Fitting a minibinder to a response regulator from Owenweeksia hongkongensis

Exposed leucines, prolines and aromatic rings offer a binder plenty of nonpolar surface, but polar and charged groups lie among them at this site. The chemical problem was to cover the former closely without burying the latter unpaired. The target was an Owenweeksia hongkongensis response regulator with a CheY-like receiver domain and a winged-helix DNA-binding domain, and the sequence used may cover only one domain. Every structure and binding outcome described here was computed, not measured.

Target sequence: MVSNYDAMKVLIAEDHPLLLQSVCWKVQKEGFEVQGVVDGQQAKDFFISYQPDIVITDFMMPFVTGPEFIHFIRHEQNSNVPIMVLSQMGLEEEKVRCFDLGADDYLTKPFLPGELIARLNRFKRMRLAV

Starting binder, 72 residues: QLTEEARREAEEAEKEAKLFFALIKAIEKVLKNSKDGKLKKEAKEFLQKYLDDPEDIPPEKVKDFMKYLEKQ

This is the structural model for those sequences.
């Protein structure tokens, strides 16, 4: 009756509060532990304190942008945690920039919750195989 | 090369994604602008029901609910 493994922890940074709540709910329902934040400064703070296994970040956020947060994770924290970027515009330049900075996936808005969950489960499988 | 069936499935998924985001925006507008606590609760409950099982709520019911919110 006790699980033999801990739930993977997902940090979600999204400045749209109701979308953040909706995504957090869906992610939690899928068996992940989740912490949501509404801006890039909180994202940096909680990355350190929460120690997530997976990061989902908006491309545009107040104070600290998605690209700046990716740089923080990869180059200041030296972390290889999987990173998915959410972007409204879906511009090829944004996508290339995110991947060059170290993002692992990129999802254009609008998206279905199920599409996000499928990509999240792929990250879970990749981390569990290590 | 996509088959005709695969192409239609992709178009339907895109419409559903747009509908989901439109619902989010409609409910957020109510939560931000309305003083009607009962309306806010109704909107949150609809969203929760949708997120629990999106396939149980036909797209037309989602559209009807958004129209209802606009008229309030």
């Amino acid at each position: 009756m006790v699980s033999n493994y801990d739930a993977m922890k997902v940090l979600i940074a999204e400045d749209h509060p109701l979308l953040l709540q909706s995504v957090c709910w869906k992610v939690q329902k899928e068996g992940f532990e989740v912490q949501g934040v509404v801006d890039g400064q909180q994202a940096k703070d909680f990355f350190i304190s929460y120690q997530p296994d997976i990061v989902i970040t908006d491309f545009m956020m107040p104070f600290v942008t998605g690209p700046e947060f990716i740089h923080f994770i990869r180059h200041e924290q030296n972390s290889n945690v999987p990173i998915m970027v959410l972007s409204q515009m879906g511009l090829e330049e944004e996508k290339v920039r995110c991947f060059d900075l170290g993002a692992d996936d990129y999802l254009t808005k609008p998206f279905l919750p199920g599409e996000l969950i499928a990509r999240l489960n792929r990250f879970k499988r990749m981390r569990l195989a290590v | 090369q996509l088959t005709e069936e695969a192409r239609r499935e992709a178009e339907e998924a895109e419409k559903e994604a747009k509908l989901f985001f439109a619902l989010i925006k409609a409910i957020e507008k109510v939560l931000k602008n309305s003083k009607d606590g009962k309306l806010k609760k109704e909107a949150k409950e609809f969203l929760q029901k949708y997120l629990d099982d999106p396939e149980d709520i036909p797209p037309e019911k989602v559209k009807d609910f958004m129209k209802y919110l606009e008229k309030q």

The site comprised target L18, L19, Q21, S22, W25, K26 and P113 in helices, with H16 and the stretch from K109 to L112 in loops. The binder's first helix lay across that stretch and the leucines L18 and L19, while its second helix ran from L18 toward W25 and K26. A script chose the changes, applying each set to the best design so far.

The first round changed E to R at position 16 and D to E at position 52. Together they pushed predicted binding upward, and both were kept. In the first helix, R16 rested against target L112 as E16 had. In the second, D52 had only grazed target W25, K26 and K29, whereas E52 settled against W25. Glutamate's extra methylene may have helped it reach the ring, though neither change was tested alone.

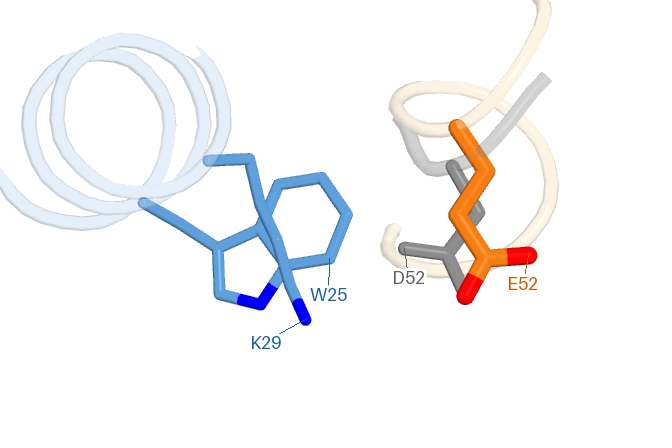
D to E at binder position 52 near target W25 and K29, with the old side chain gray, the new one orange and target residues blue. Here and below, any dashes link polar atoms that lie close in one sampled model; a bond that most other predictions lack is treated as absent in the text.

Round two changed E to S at position 28, in the first helix. The modeled interface was better than that of the best design so far, and S28 was carried forward. E28 had touched and hydrogen-bonded to target H16, while the serine lay against target L18. A small side chain beside this leucine was apparently worth more than the lost hydrogen bond, perhaps because it allowed closer packing.

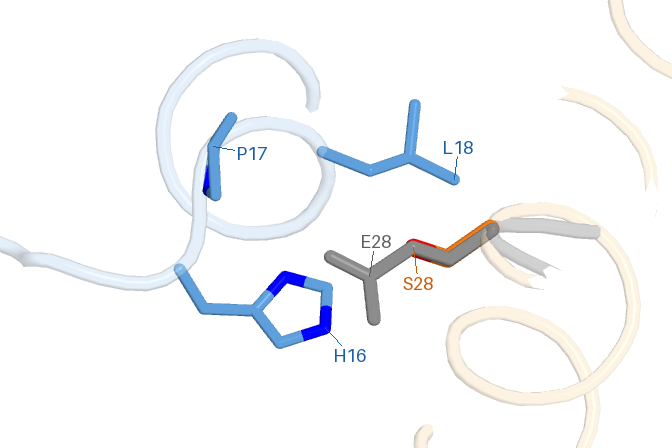
E to S at binder position 28, with target H16, P17 and L18.

Round three changed F to N at position 20, S to A at 28, L to I at 47 and L to A at 51. Introducing these lowered predicted binding sharply, and they were dropped. The variant could not be placed reliably on the target, so its contacts were unknown. Previously, F20 had covered target L19 and P113, S28 and L47 had met target L18, and L51 had lain against target S22 and W25. Removing large nonpolar side chains from both helices was a plausible cause, but no single change could be blamed.

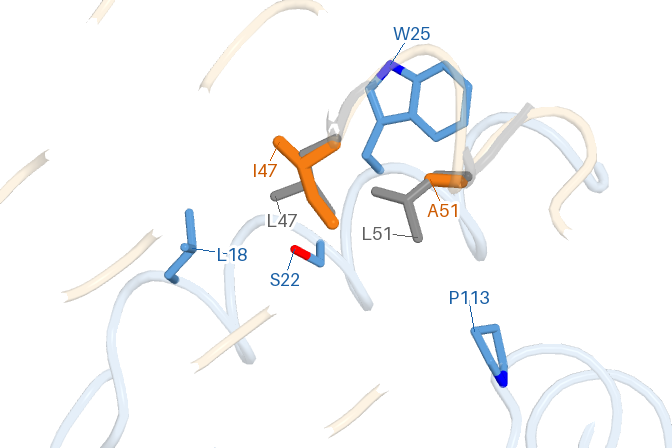
L to A at binder position 51 and L to I at 47, laid onto the earlier design's pose, with target L18, S22, W25 and P113.

Round four changed A to F at position 17, in the first helix. This binder was predicted to fall far short of the best design so far and was discarded. A17 had nestled against target P110, F111 and L112, but with phenylalanine no dependable binding arrangement emerged. A space that suited a methyl group probably could not hold a ring.

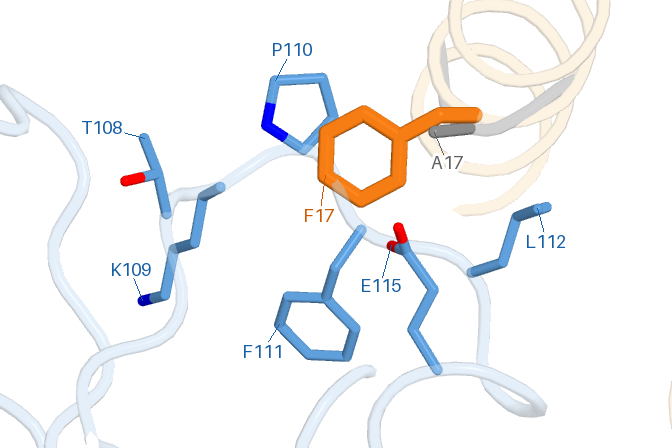
A to F at binder position 17, laid onto the earlier design's pose, with target T108 through L112 and E115.

Round five changed F to S at position 21 and E to A at 52. Predicted affinity was lower, and neither was kept. Binder F21 had spanned target L19, K109, P110 and F111, whereas serine only brushed P110. A52 still touched target W25. The missing aromatic ring therefore seemed the likelier cause, although the pairing left that unproven.

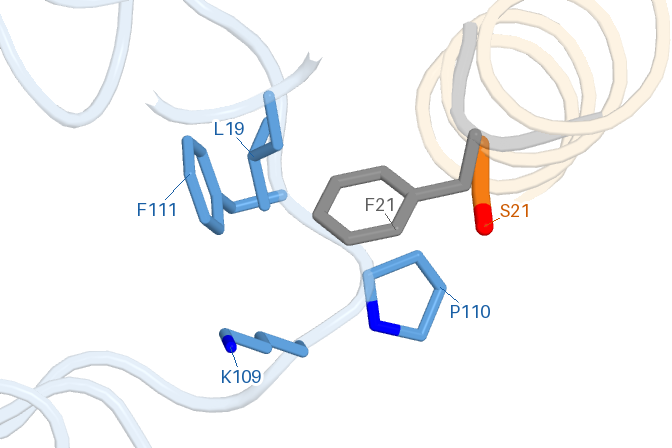
F to S at binder position 21, with target L19, K109, P110 and F111.

Round six changed A to V at position 17. The modeled complex suggested much looser binding, so alanine stayed. Valine touched the same target residues, P110, F111 and L112, and the contacts alone did not explain the loss. Even modest extra bulk may have crowded the loop, and valine's branched side chain is also less suited to a helix.

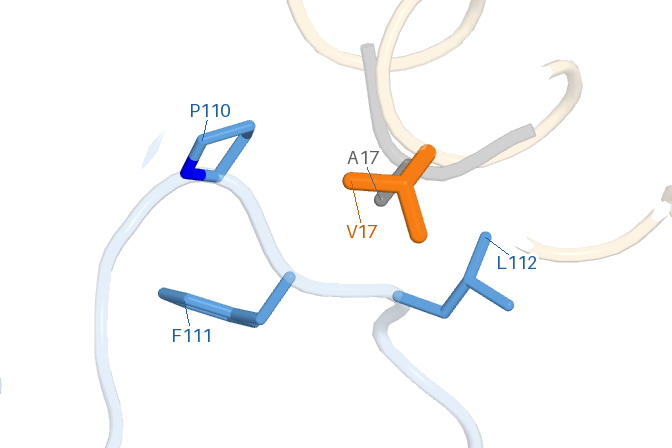
A to V at binder position 17, with target P110, F111 and L112.

Round seven changed R to W at position 16 and A to F at 17. The pair drove predicted binding steeply downward and was set aside. The old residues had met the target's P110 to L112 stretch, but the variant had no trustworthy placement. Since F17 alone had done the same, the round showed only that tryptophan did not rescue it.

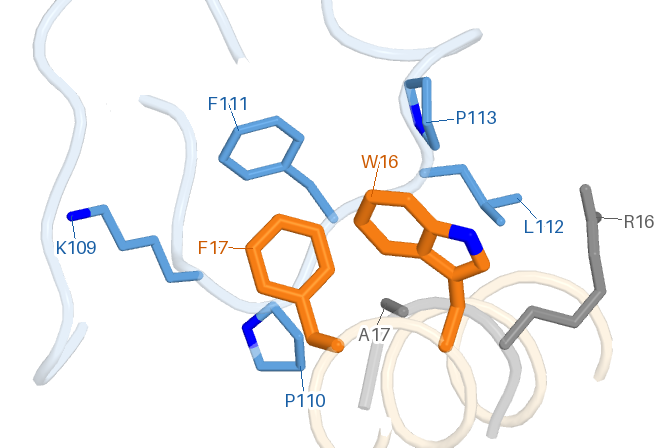
A to F at binder position 17 and R to W at 16, with target K109 through P113.

Round eight changed E to Q at position 11 and K to R at 67. The computed interface was about equal to that of the best design so far, which stood unchanged. These positions, in the first and third helices, made no lasting contact with the target before or after.

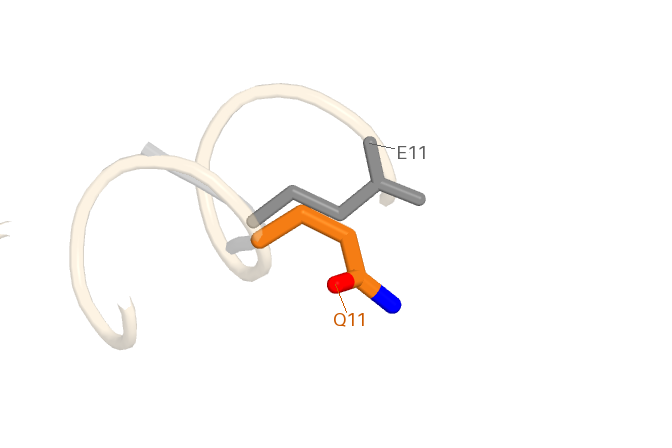
E to Q at binder position 11, with no target residue close enough to draw.

Round nine changed A to Y at position 17 and P to E at 54. Introducing them greatly lowered predicted binding, and both were rejected. Y17 touched target P110 and L112 but lost F111, and binder S28 lost its contact with target L18. In a binder loop, P54 had only skimmed target K26, whereas E54 formed a salt bridge with it, touched target P113 and hydrogen-bonded to the backbone of target G114. Given the earlier results at position 17, the tyrosine probably cost more than these attractive new contacts could repay.

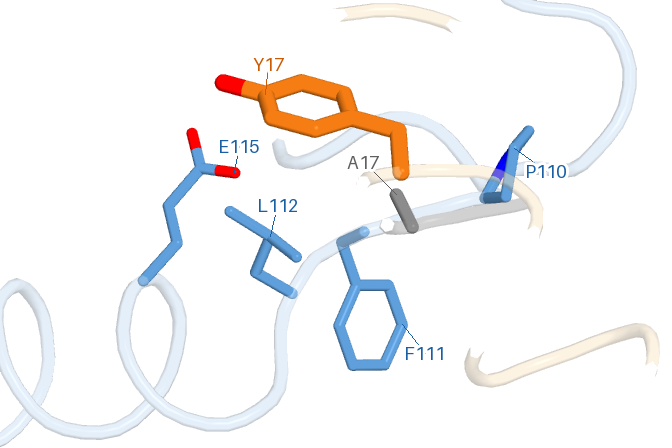
A to Y at binder position 17, with target P110, F111, L112 and E115.

Round ten changed E to D at position 55. This binder roughly matched the best design so far in predicted binding and was not adopted. The change shortened a loop side chain while preserving its charge, and neither version steadily engaged the target.

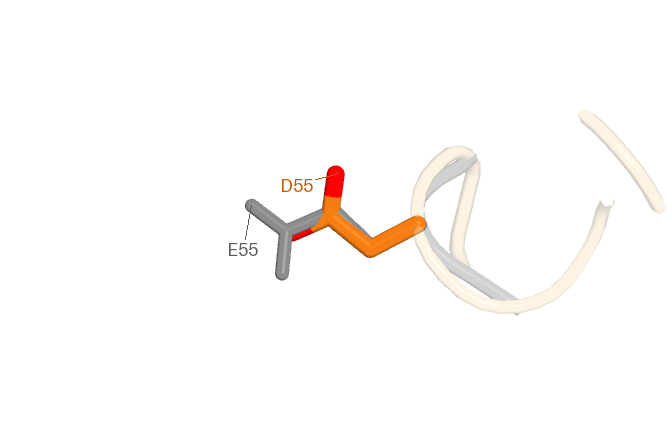
E to D at binder position 55, with no target residue close enough to draw.

Round eleven changed S to A at position 28. Predicted affinity was similar, and serine remained. Alanine lay against target L18 just as serine had, suggesting that small size mattered here more than the hydroxyl group. It also made A28 an unlikely culprit in round three.

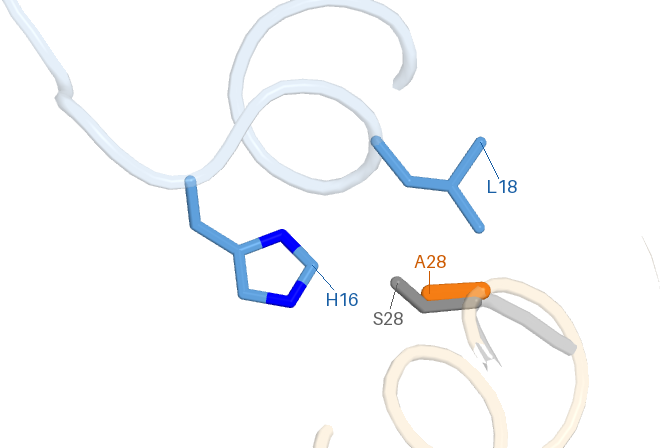
S to A at binder position 28, with target H16 and L18.

Round twelve changed Q to Y at position 48 and Y to F at 50, both in the second helix. The modeled complex suggested essentially unchanged binding, and the pair was not kept. Y48 leaned on target W25 as glutamine had, while position 50 made no steady contact in either form. Placing a ring beside the tryptophan brought no evident gain in this combination.

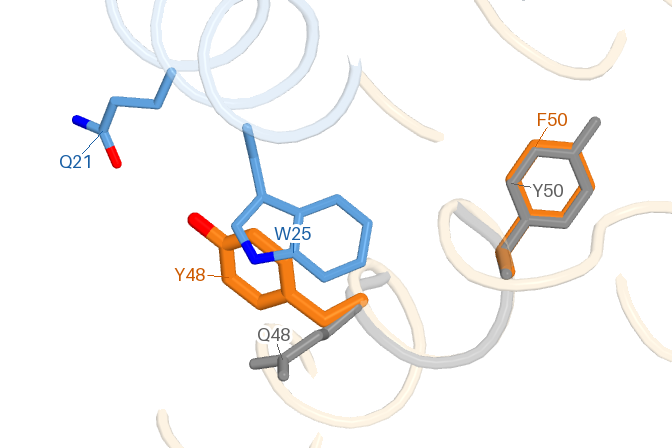
Q to Y at binder position 48 and Y to F at 50, with target Q21 and W25.

Round thirteen changed R to P at position 16, K to N at 18, I to L at 27 and E to R at 52. These pushed predicted binding far downward and were abandoned. Their respective contacts with target L112, P110, L18 and W25 all dwindled to glancing ones, and binder Q48 also lost W25. Proline lacks the backbone hydrogen a helix needs and may have distorted the first helix, but the other changes could have contributed.

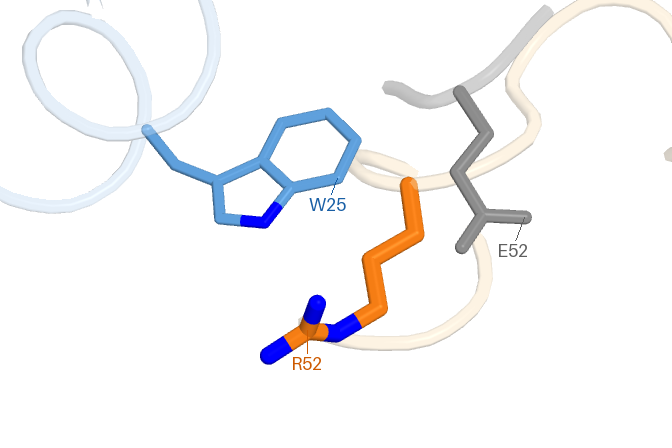
E to R at binder position 52, with target W25.

Round fourteen changed K to R at position 18, K to E at 25, Q to Y at 48 and K to R at 49. The predicted interface surpassed that of the best design so far, and all four were carried forward. Binder R18 kept the lysine's contact with target P110, and position 49 still had no steady partner. Binder K25 had not engaged the target, but E25 hydrogen-bonded to target H16, the partner given up in round two. Y48 stayed against target W25 and added a hydrogen bond to target Q21. These polar pairings plausibly helped, though neither was isolated, and Y48 had appeared in round twelve without that bond or any gain.

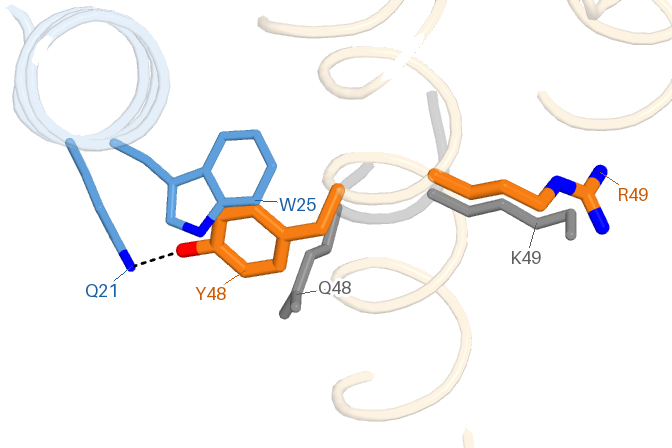
Q to Y at binder position 48 and K to R at 49, with target Q21 and W25.

Round fifteen changed E to A at position 4. Introducing it left predicted binding about where it was, and it was not retained. Near the start of the first helix, neither residue had a consistent target contact.

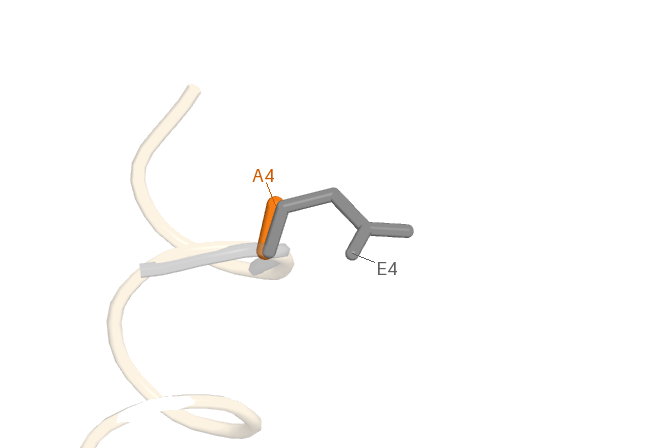
E to A at binder position 4, with no target residue close enough to draw.

Round sixteen changed K to M at position 44, in the second helix. This binder was predicted to be on a par with the best design so far, so lysine stayed. Methionine reached target L18, which K44 had not steadily touched. Other binder residues already surrounded that leucine, perhaps leaving little to gain.

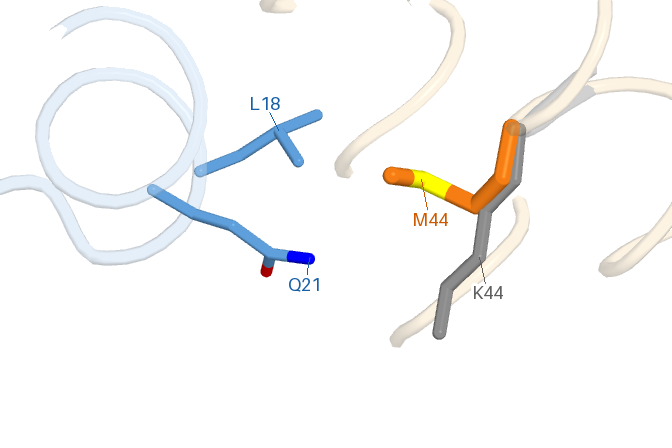
K to M at binder position 44, with target L18 and Q21.

The best design overall came from round fourteen and carried R16, R18, E25, S28, Y48, R49 and E52. It was predicted to bind far better than the starting design, with a confidently modeled interface.

Final binder: QLTEEARREAEEAEKRARLFFALIEAISKVLKNSKDGKLKKEAKEFLYRYLEDPEDIPPEKVKDFMKYLEKQ

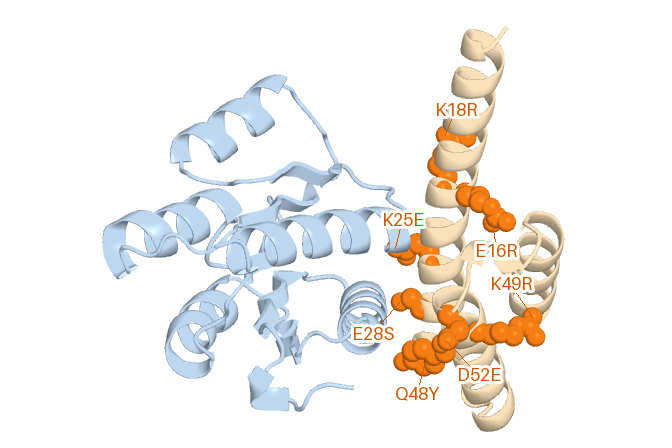
The whole final complex, with the target pale blue, the binder pale orange and side chains that differ from the start as orange spheres.

For this target, the predictions favored a close-fitting nonpolar core. Binder A17 sat against the target's P110 to L112 loop, with aromatic F20 and F21 covering target L19 and the neighboring prolines. Binder I24, I27, L31 and L47 surrounded target L18, joined by a small serine or alanine at position 28, and binder L51 lay over target S22 and W25.

Around that core, the favored design used side chains that could reach the rim: binder E25 for target H16, Y48 for target Q21 and W25, E52 for target W25 and R18 for target P110. Their individual worth remained uncertain. The predictions argued most clearly against enlarging position 17 and, from combined changes only, against shrinking F20, F21 or L51 or putting proline into the first helix. Changes confined to positions away from the interface offered no predicted gain.